The target is a sigma-70 family sigma factor from Actinomycetes, or possibly one domain of it, a kind of protein that directs RNA polymerase to promoters. Its binding site is mostly helical, with a few loop residues, and mixes hydrophobic and charged side chains.

Target sequence: EEGVEYRESLKPLLEELPPREKKILLLRFFGNMTQSQIAQEVGISQMHVSRLLARTLAQLRDKLLVEE

The binder is a nanobody that starts as: QVQLVETGGGLVQAGGSLRLSCAASGNISGFLILGWYRQAPGKQRELVAAILGYRITNYADSVQGRFTISRDNAKNAVYLQMNSLTPEDTAVYFCNAHRLEGPGGEILQEYWGQGTQVTVSS

A model of the two together, with the target as the first chain:
Amino acid sequence: EEGVEYRESLKPLLEELPPREKKILLLRFFGNMTQSQIAQEVGISQMHVSRLLARTLAQLRDKLLVEE
Amino acid sequence: QVQLVETGGGLVQAGGSLRLSCAASGNISGFLILGWYRQAPGKQRELVAAILGYRITNYADSVQGRFTISRDNAKNAVYLQMNSLTPEDTAVYFCNAHRLEGPGGEILQEYWGQGTQVTVSS
């Protein structure tokens, strides 16, 4: 699996996520947006964005932290 | 409470290389997002590179192919290898990290370093 682009490794993880959680994760960590900017884009509070990000990352944690 | 400290900055000629290190005061094995940002005088801070988990990387278009982010959990460190440097890479470089904290991991806590200056002369 060496040489696999980040998008191939990320795709299976993203497909497990509901559309809103997927969008928020991509905007925050790959689109370089602040939680406040994401809140405006998605139409929810900044606090809610923060909690959704934490929940989403917690759900993916074991798959993200796999040693090879 | 985690502190991040960047080292490895300095003056280098165009075409040269530098390796930045970011040392964490705590265990980084649980950090989900680690990254490097930079800010040149008069410009907004911009993403340079990020690593999600242990292997998923993302790079700014301007550094793709020249910079490599990595993490070493045993040494509690994050690295940025910078090759083929140009004067446009001159900036203060900041280490950034995110970890789940609180009961049940409900808080996504963000940490920043103080920055290290990189200056690329022509």
């Amino acid at each position: 699996e060496e040489g696999v682009e980040y998008r191939e490794s990320l795709k299976p993880l993203l497909e497990e996520l509901p559309p809103r959680e997927k969008k928020i994760l991509l905007l925050r960590f790959f689109g370089n947006m602040t939680q406040s900017q994401i809140a405006q884009e998605v139409g929810i509070s900044q606090m809610h964005v923060s909690r959704l990000l934490a929940r989403t990352l917690a759900q993916l944690r074991d798959k993200l932290l796999v040693e090879e | 409470q985690v502190q991040l400290v960047e080292t490895g900055g300095g003056l280098v000629q165009a075409g040269g290389s530098l390796r930045l290190s970011c040392a964490a005061s705590g265990n980084i094995s649980g950090f989900l997002i680690l990254g490097w940002y930079r800010q040149a005088p008069g410009k907004q801070r911009e993403l340079v590179a990020a690593i999600l988990g242990y292997r998923i990387t993302n790079y700014a278009d301007s550094v793709q192919g020249r910079f490599t982010i990595s993490r070493d959990n045993a040494k509690n460190a994050v690295y940025l290898q910078m090759n083929s440097l140009t004067p446009e890479d001159t900036a203060v470089y900041f280490c950034n990290a995110h970890r789940l904290e609180g009961p049940g991991g409900e808080i996504l806590q963000e940490y920043w370093g103080q920055g290290t200056q990189v200056t690329v002369s022509s």

Residues are numbered sequentially along each chain, not by an antibody scheme. All structures and mutation effects here are computed predictions, not measurements. Each variant is built on and compared with the baseline, the best design so far.

The first variant is Y54F, in CDR2. The tyrosine lies against target L65, V66 and E67, and its backbone hydrogen-bonds to that of L64. The mutation is likely detrimental to binding. Phenylalanine keeps only the L65 contact, so losing the hydroxyl may shift how the loop sits.

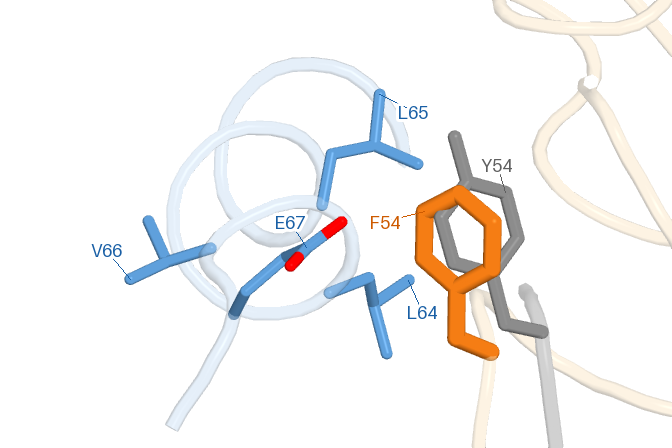
Y54F beside target L64 to E67, with the old side chain gray, the new one orange and target residues blue. Each close-up shows one of several predicted models, with close polar atoms joined by dashes; the text follows the consensus of the predictions, so the two can differ.

L108V and E110D shorten two CDR3 side chains. The leucine rests on target L53, A54 and L57, and the glutamate forms a salt bridge with target R28. This binder is predicted to bind less tightly. No reliable pose emerges, and although either residue might now fall short of its partners, their effects cannot be separated.

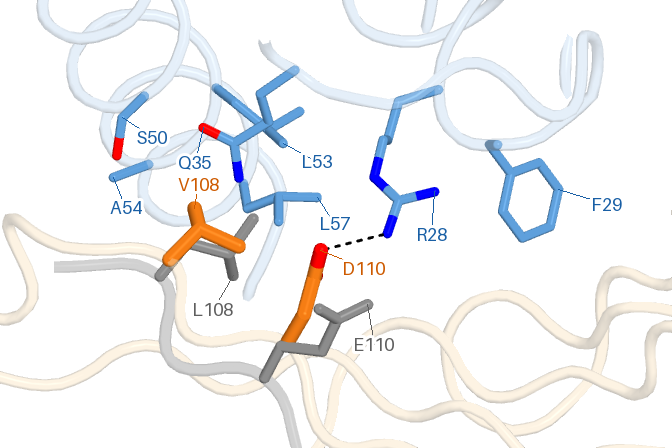
L108V and E110D near target R28, L53, A54 and L57.

Next come L32F in CDR1 and N58R in CDR2. Binder L32 nestles among target L57, R61, L64 and L65, while N58 touches target F30. The binder is expected to show a large loss in affinity. Its placement is uncertain, and either larger side chain could be crowding the interface.

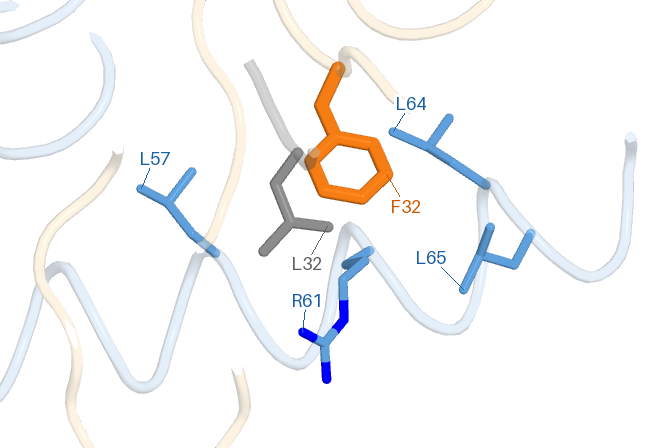
L32F with target L57, R61, L64 and L65.

I33E, in CDR1, replaces an isoleucine touching target F29, and is paired with Y54F beside target L64 to E67. Predicted affinity is compromised. E33 keeps the F29 contact and bridges to target R28, but binder E110 loses its own bridge there, so one charge pair merely replaces another. F54 again lacks the backbone hydrogen bond and could account for the loss.

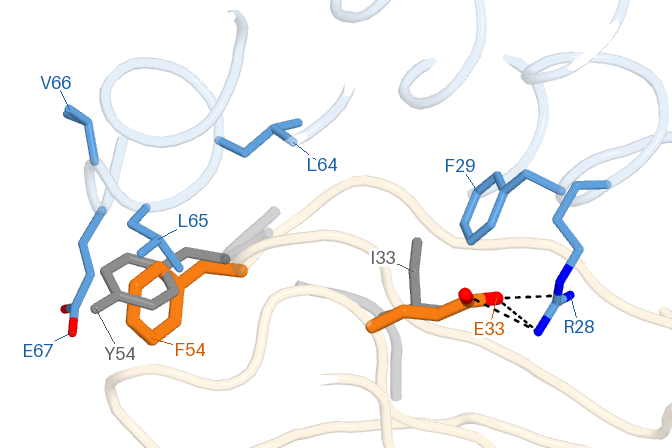
I33E and Y54F with target R28, F29 and L64 to E67.

L32G removes the side chain that sits among target L57, R61, L64 and L65. Against the baseline, it likely loses by a wide margin. There is no dependable pose, but glycine would presumably leave this hydrophobic patch unfilled and loosen CDR1.

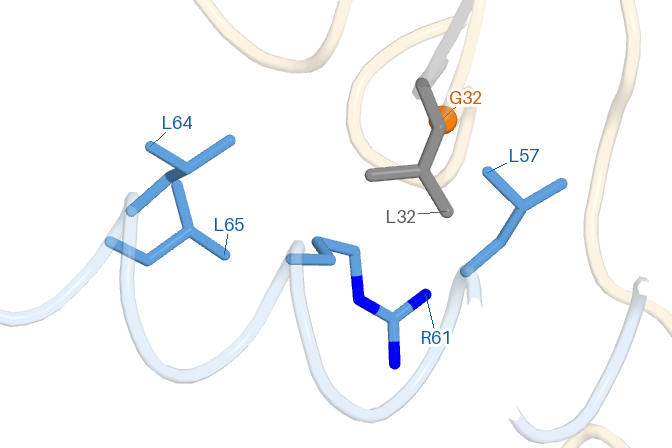
L32G with target L57, R61, L64 and L65.

L52I alters a CDR2 leucine that contacts target F30 and L64. Computed affinity decreases. Isoleucine keeps both partners and adds F29, while binder I33 reaches target L57, so the contacts do not explain the result. Branching nearer the backbone may suit the loop less well.

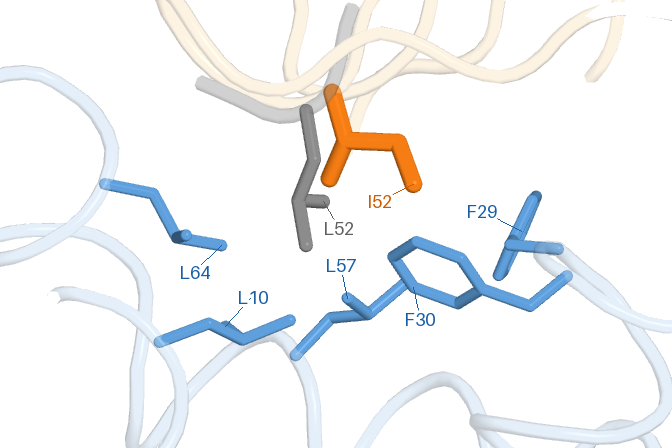
L52I among target F29, F30, L57 and L64.

L32E puts a charge in place of the leucine facing target L57, R61, L64 and L65. It is likely to be strongly detrimental to binding. The pose is unresolved. Although R61 offers an opposite charge, burying a carboxylate among leucines probably costs more than that pairing could return.

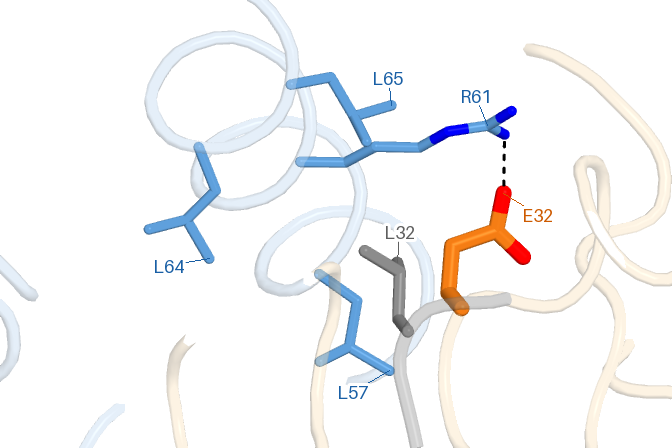
L32E facing target L57, R61, L64 and L65.

L32Y swaps the same leucine, on the same target patch, for an aromatic ring. The binder is expected to bind less tightly, though the drop is smaller than with glycine or glutamate. Again no pose can be trusted. Tyrosine may supply some nonpolar surface while fitting the space poorly.

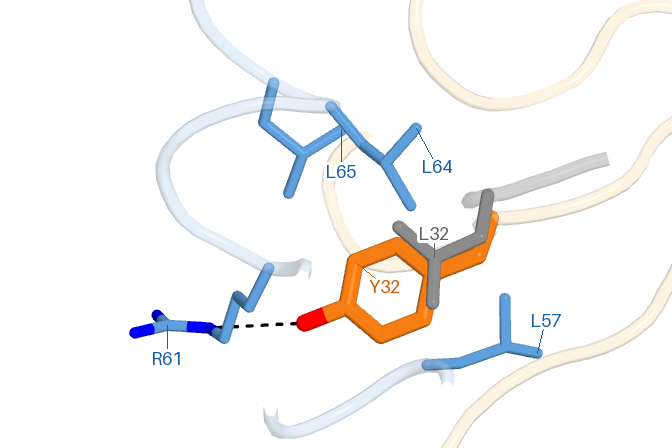
L32Y against target L57, R61, L64 and L65.

G53D and Y54W change neighbors in CDR2. The glycine grazes target L64 and L65, and the tyrosine lies along L64 to E67. The prediction is a large loss in affinity. Without a reliable pose, the cause could be lost glycine flexibility, the new charge or tryptophan's bulk.

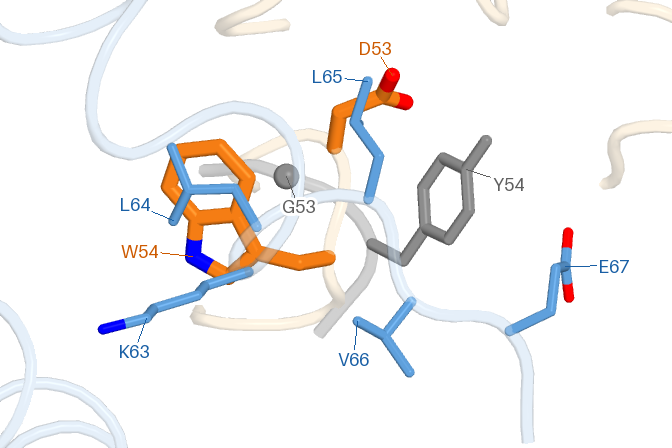
G53D and Y54W laid onto the earlier design's pose, beside target K63 to E67.

L32M and N58L replace the residues touching the target's L57, R61, L64 and L65 patch and its F30, respectively. Modelled affinity is compromised. Methionine retains the leucine's partners, and L58 adds target L10 to F30. At target N32, binder L47 loses contact and binder R45 gains a backbone hydrogen bond. These contacts give no clear reason for the decline.

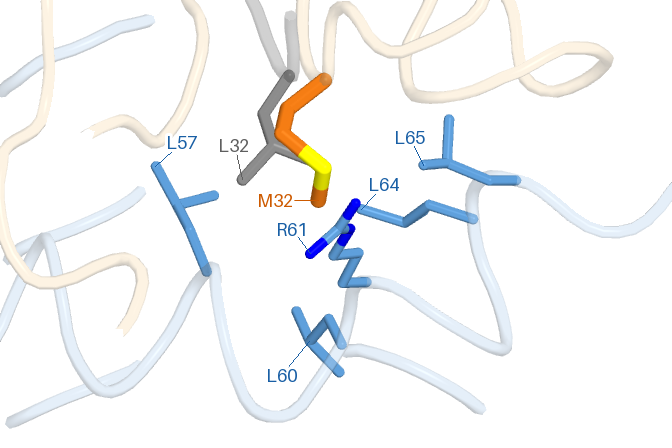
L32M with target L57, L60, R61, L64 and L65.

H98E changes a CDR3 histidine that hydrogen-bonds to target R28 and touches F29. It likely wins on binding, and becomes the baseline. E98 forms a salt bridge with R28 and a hydrogen bond with target Q35. Binder Y37 now hydrogen-bonds to R28 too, while E110 gives up its bridge. I33E also displaced that bridge, so the advantage here may lie in a better-placed carboxylate that serves two partners.

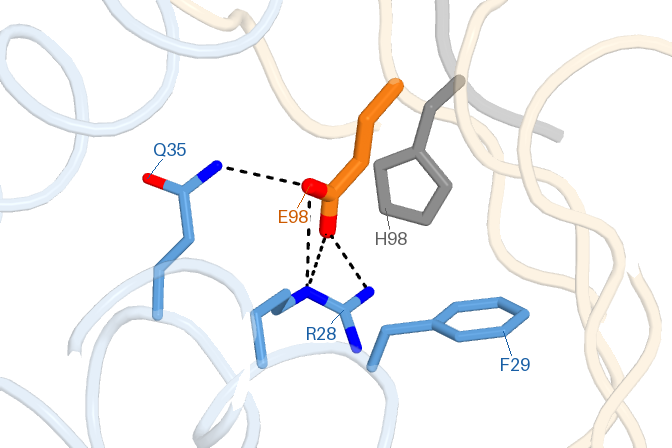
H98E with target R28, F29 and Q35.

F31N in CDR1 and I51E in CDR2 replace hydrophobic residues that only brush target L65 and F29, respectively. Predicted affinity falls sharply, and no convincing pose is found. Since neither contributes much contact, one or both may instead support the nanobody's own structure.

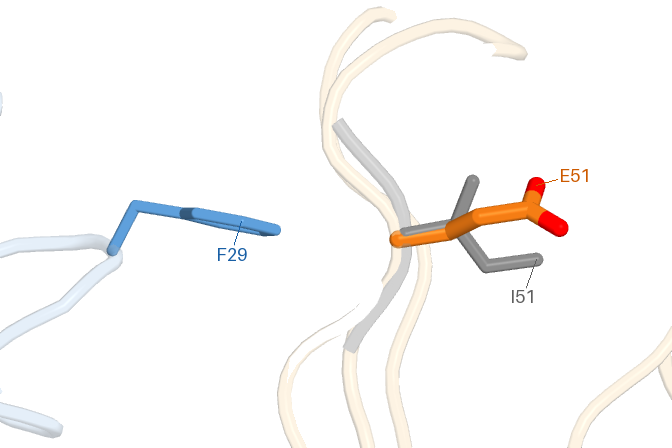
I51E near target F29.

R55P is combined with I107T. In the current baseline, CDR2's R55 leans on target Y6, and CDR3's I107 skims target M47, S50, R51 and A54. The pair is likely very detrimental to binding. P55 only grazes target Y6 and L64, T107 only grazes S50 and A54, and binder N58 loses a hydrogen bond to target N32. Proline may distort CDR2, though its effect is not isolated.

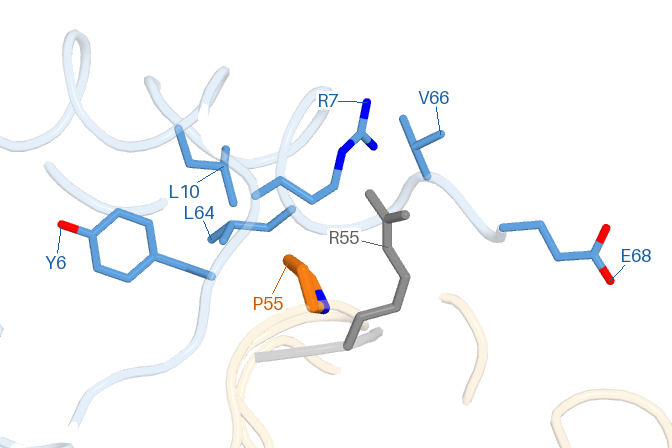
R55P near target Y6, L64, V66 and E68.

A50G and I56L both fall in CDR2, where the alanine touches target F29 and the isoleucine touches L10 and F29. This binder is predicted to bind more tightly, and both mutations are carried forward. G50 hardly reaches F29, L56 contacts target R7 and F29, and binder N58 leaves F30. The loop may settle more comfortably, but the contacts offer no obvious explanation.

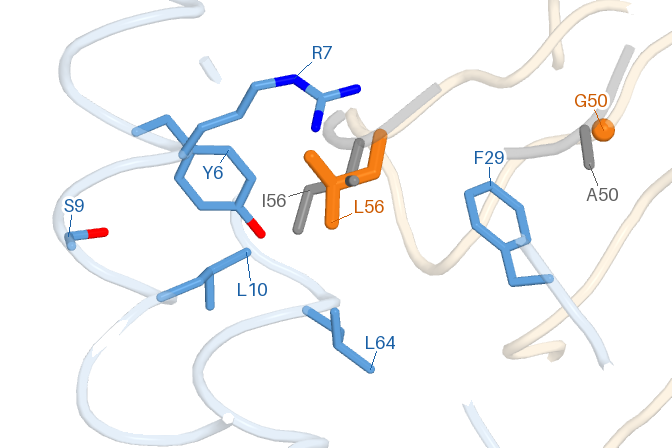
A50G and I56L near target Y6, R7, L10 and F29.

G50F and N96L follow. The glycine sits at the edge of target F29, and CDR3's N96 hydrogen-bonds to target R28. The binder is expected to gain affinity, and becomes the baseline. F50 lies against target Y6 and F29, whereas L96 makes only slight contact with R28. Binder Y37 also engages target N32. Aromatic packing plausibly outweighs the lost hydrogen bond, although neither mutation is tried alone.

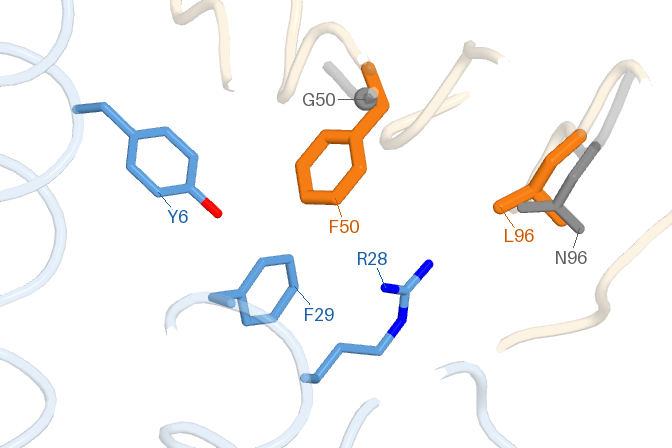
G50F and N96L with target Y6, R28 and F29.

Y54R and R55E replace the tyrosine along target L64 to E67 and an arginine that now forms a salt bridge with target E5. Predicted affinity is compromised. R54 only brushes L64 to V66, E55 finds no stable partner, and binder L32 loses target L64. Weaker packing and repulsion from E5 could both contribute.

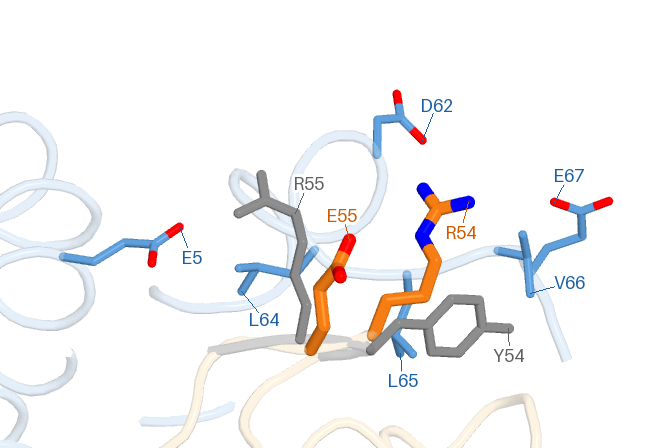
Y54R and R55E near target E5 and L64 to E67.

Y54R is also paired with L56I, changing the same tyrosine and a leucine that now rests on target E5 and Y6. Against the baseline, this likely loses heavily. R54 keeps the backbone bond to L64 and gains a salt bridge with E67, but lacks the V66 contact. I56 retains only Y6, and binder N58 loses its hydrogen bond to that residue. The new charge pair apparently cannot offset the looser fit, whichever mutation causes it.

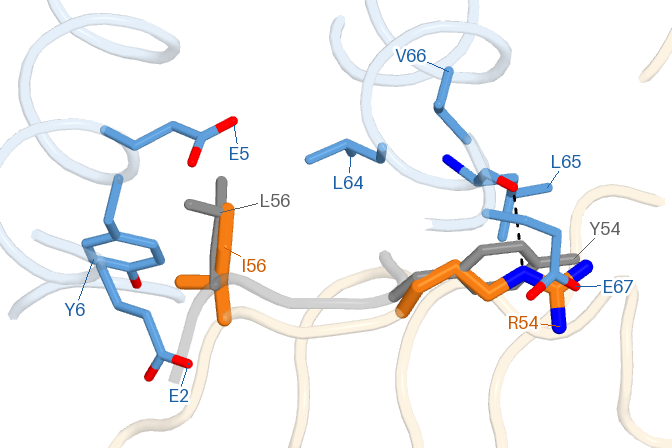
Y54R and L56I with target E5, Y6 and L64 to E67.

The best design carries A50F (by way of glycine), I56L, N96L and H98E. It is predicted to bind far better than the start, with a confidently modelled interface.

Final sequence: QVQLVETGGGLVQAGGSLRLSCAASGNISGFLILGWYRQAPGKQRELVAFILGYRLTNYADSVQGRFTISRDNAKNAVYLQMNSLTPEDTAVYFCLAERLEGPGGEILQEYWGQGTQVTVSS

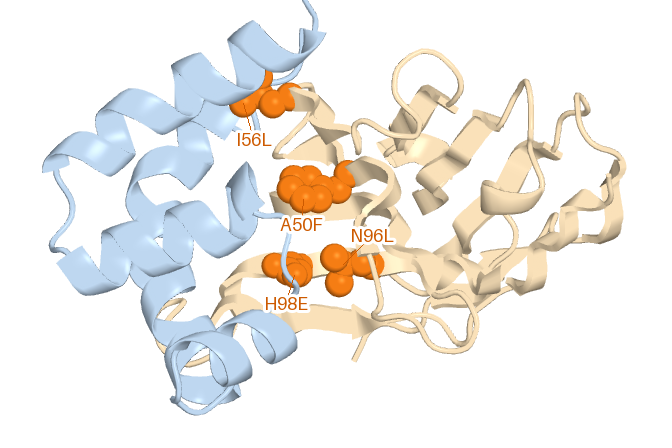
The final complex, with the target pale blue, the binder pale orange and side chains that differ from the start as orange spheres.

Against this target, the predictions favor well-fitted hydrophobic side chains alongside a precisely placed acid. Binder position 32 prefers leucine for the target's L57, R61, L64 and L65 patch. Position 54 prefers tyrosine along target L64 to E67, and position 52 prefers leucine to isoleucine. Glutamate at 98 suits target R28 and Q35, supported by binder Y37. With less certainty, because they were changed in pairs, the predictions favor F50 and L56 around target Y6, R55 opposite target E5, and L108 on target L53, A54 and L57.

They disfavor glycine, acid or an aromatic ring at binder position 32, and replacing Y54. Paired variants also counsel caution over proline at 55, aspartate at 53 and polar residues at 31 or 51. An extra contact or salt bridge is not enough by itself to raise predicted affinity.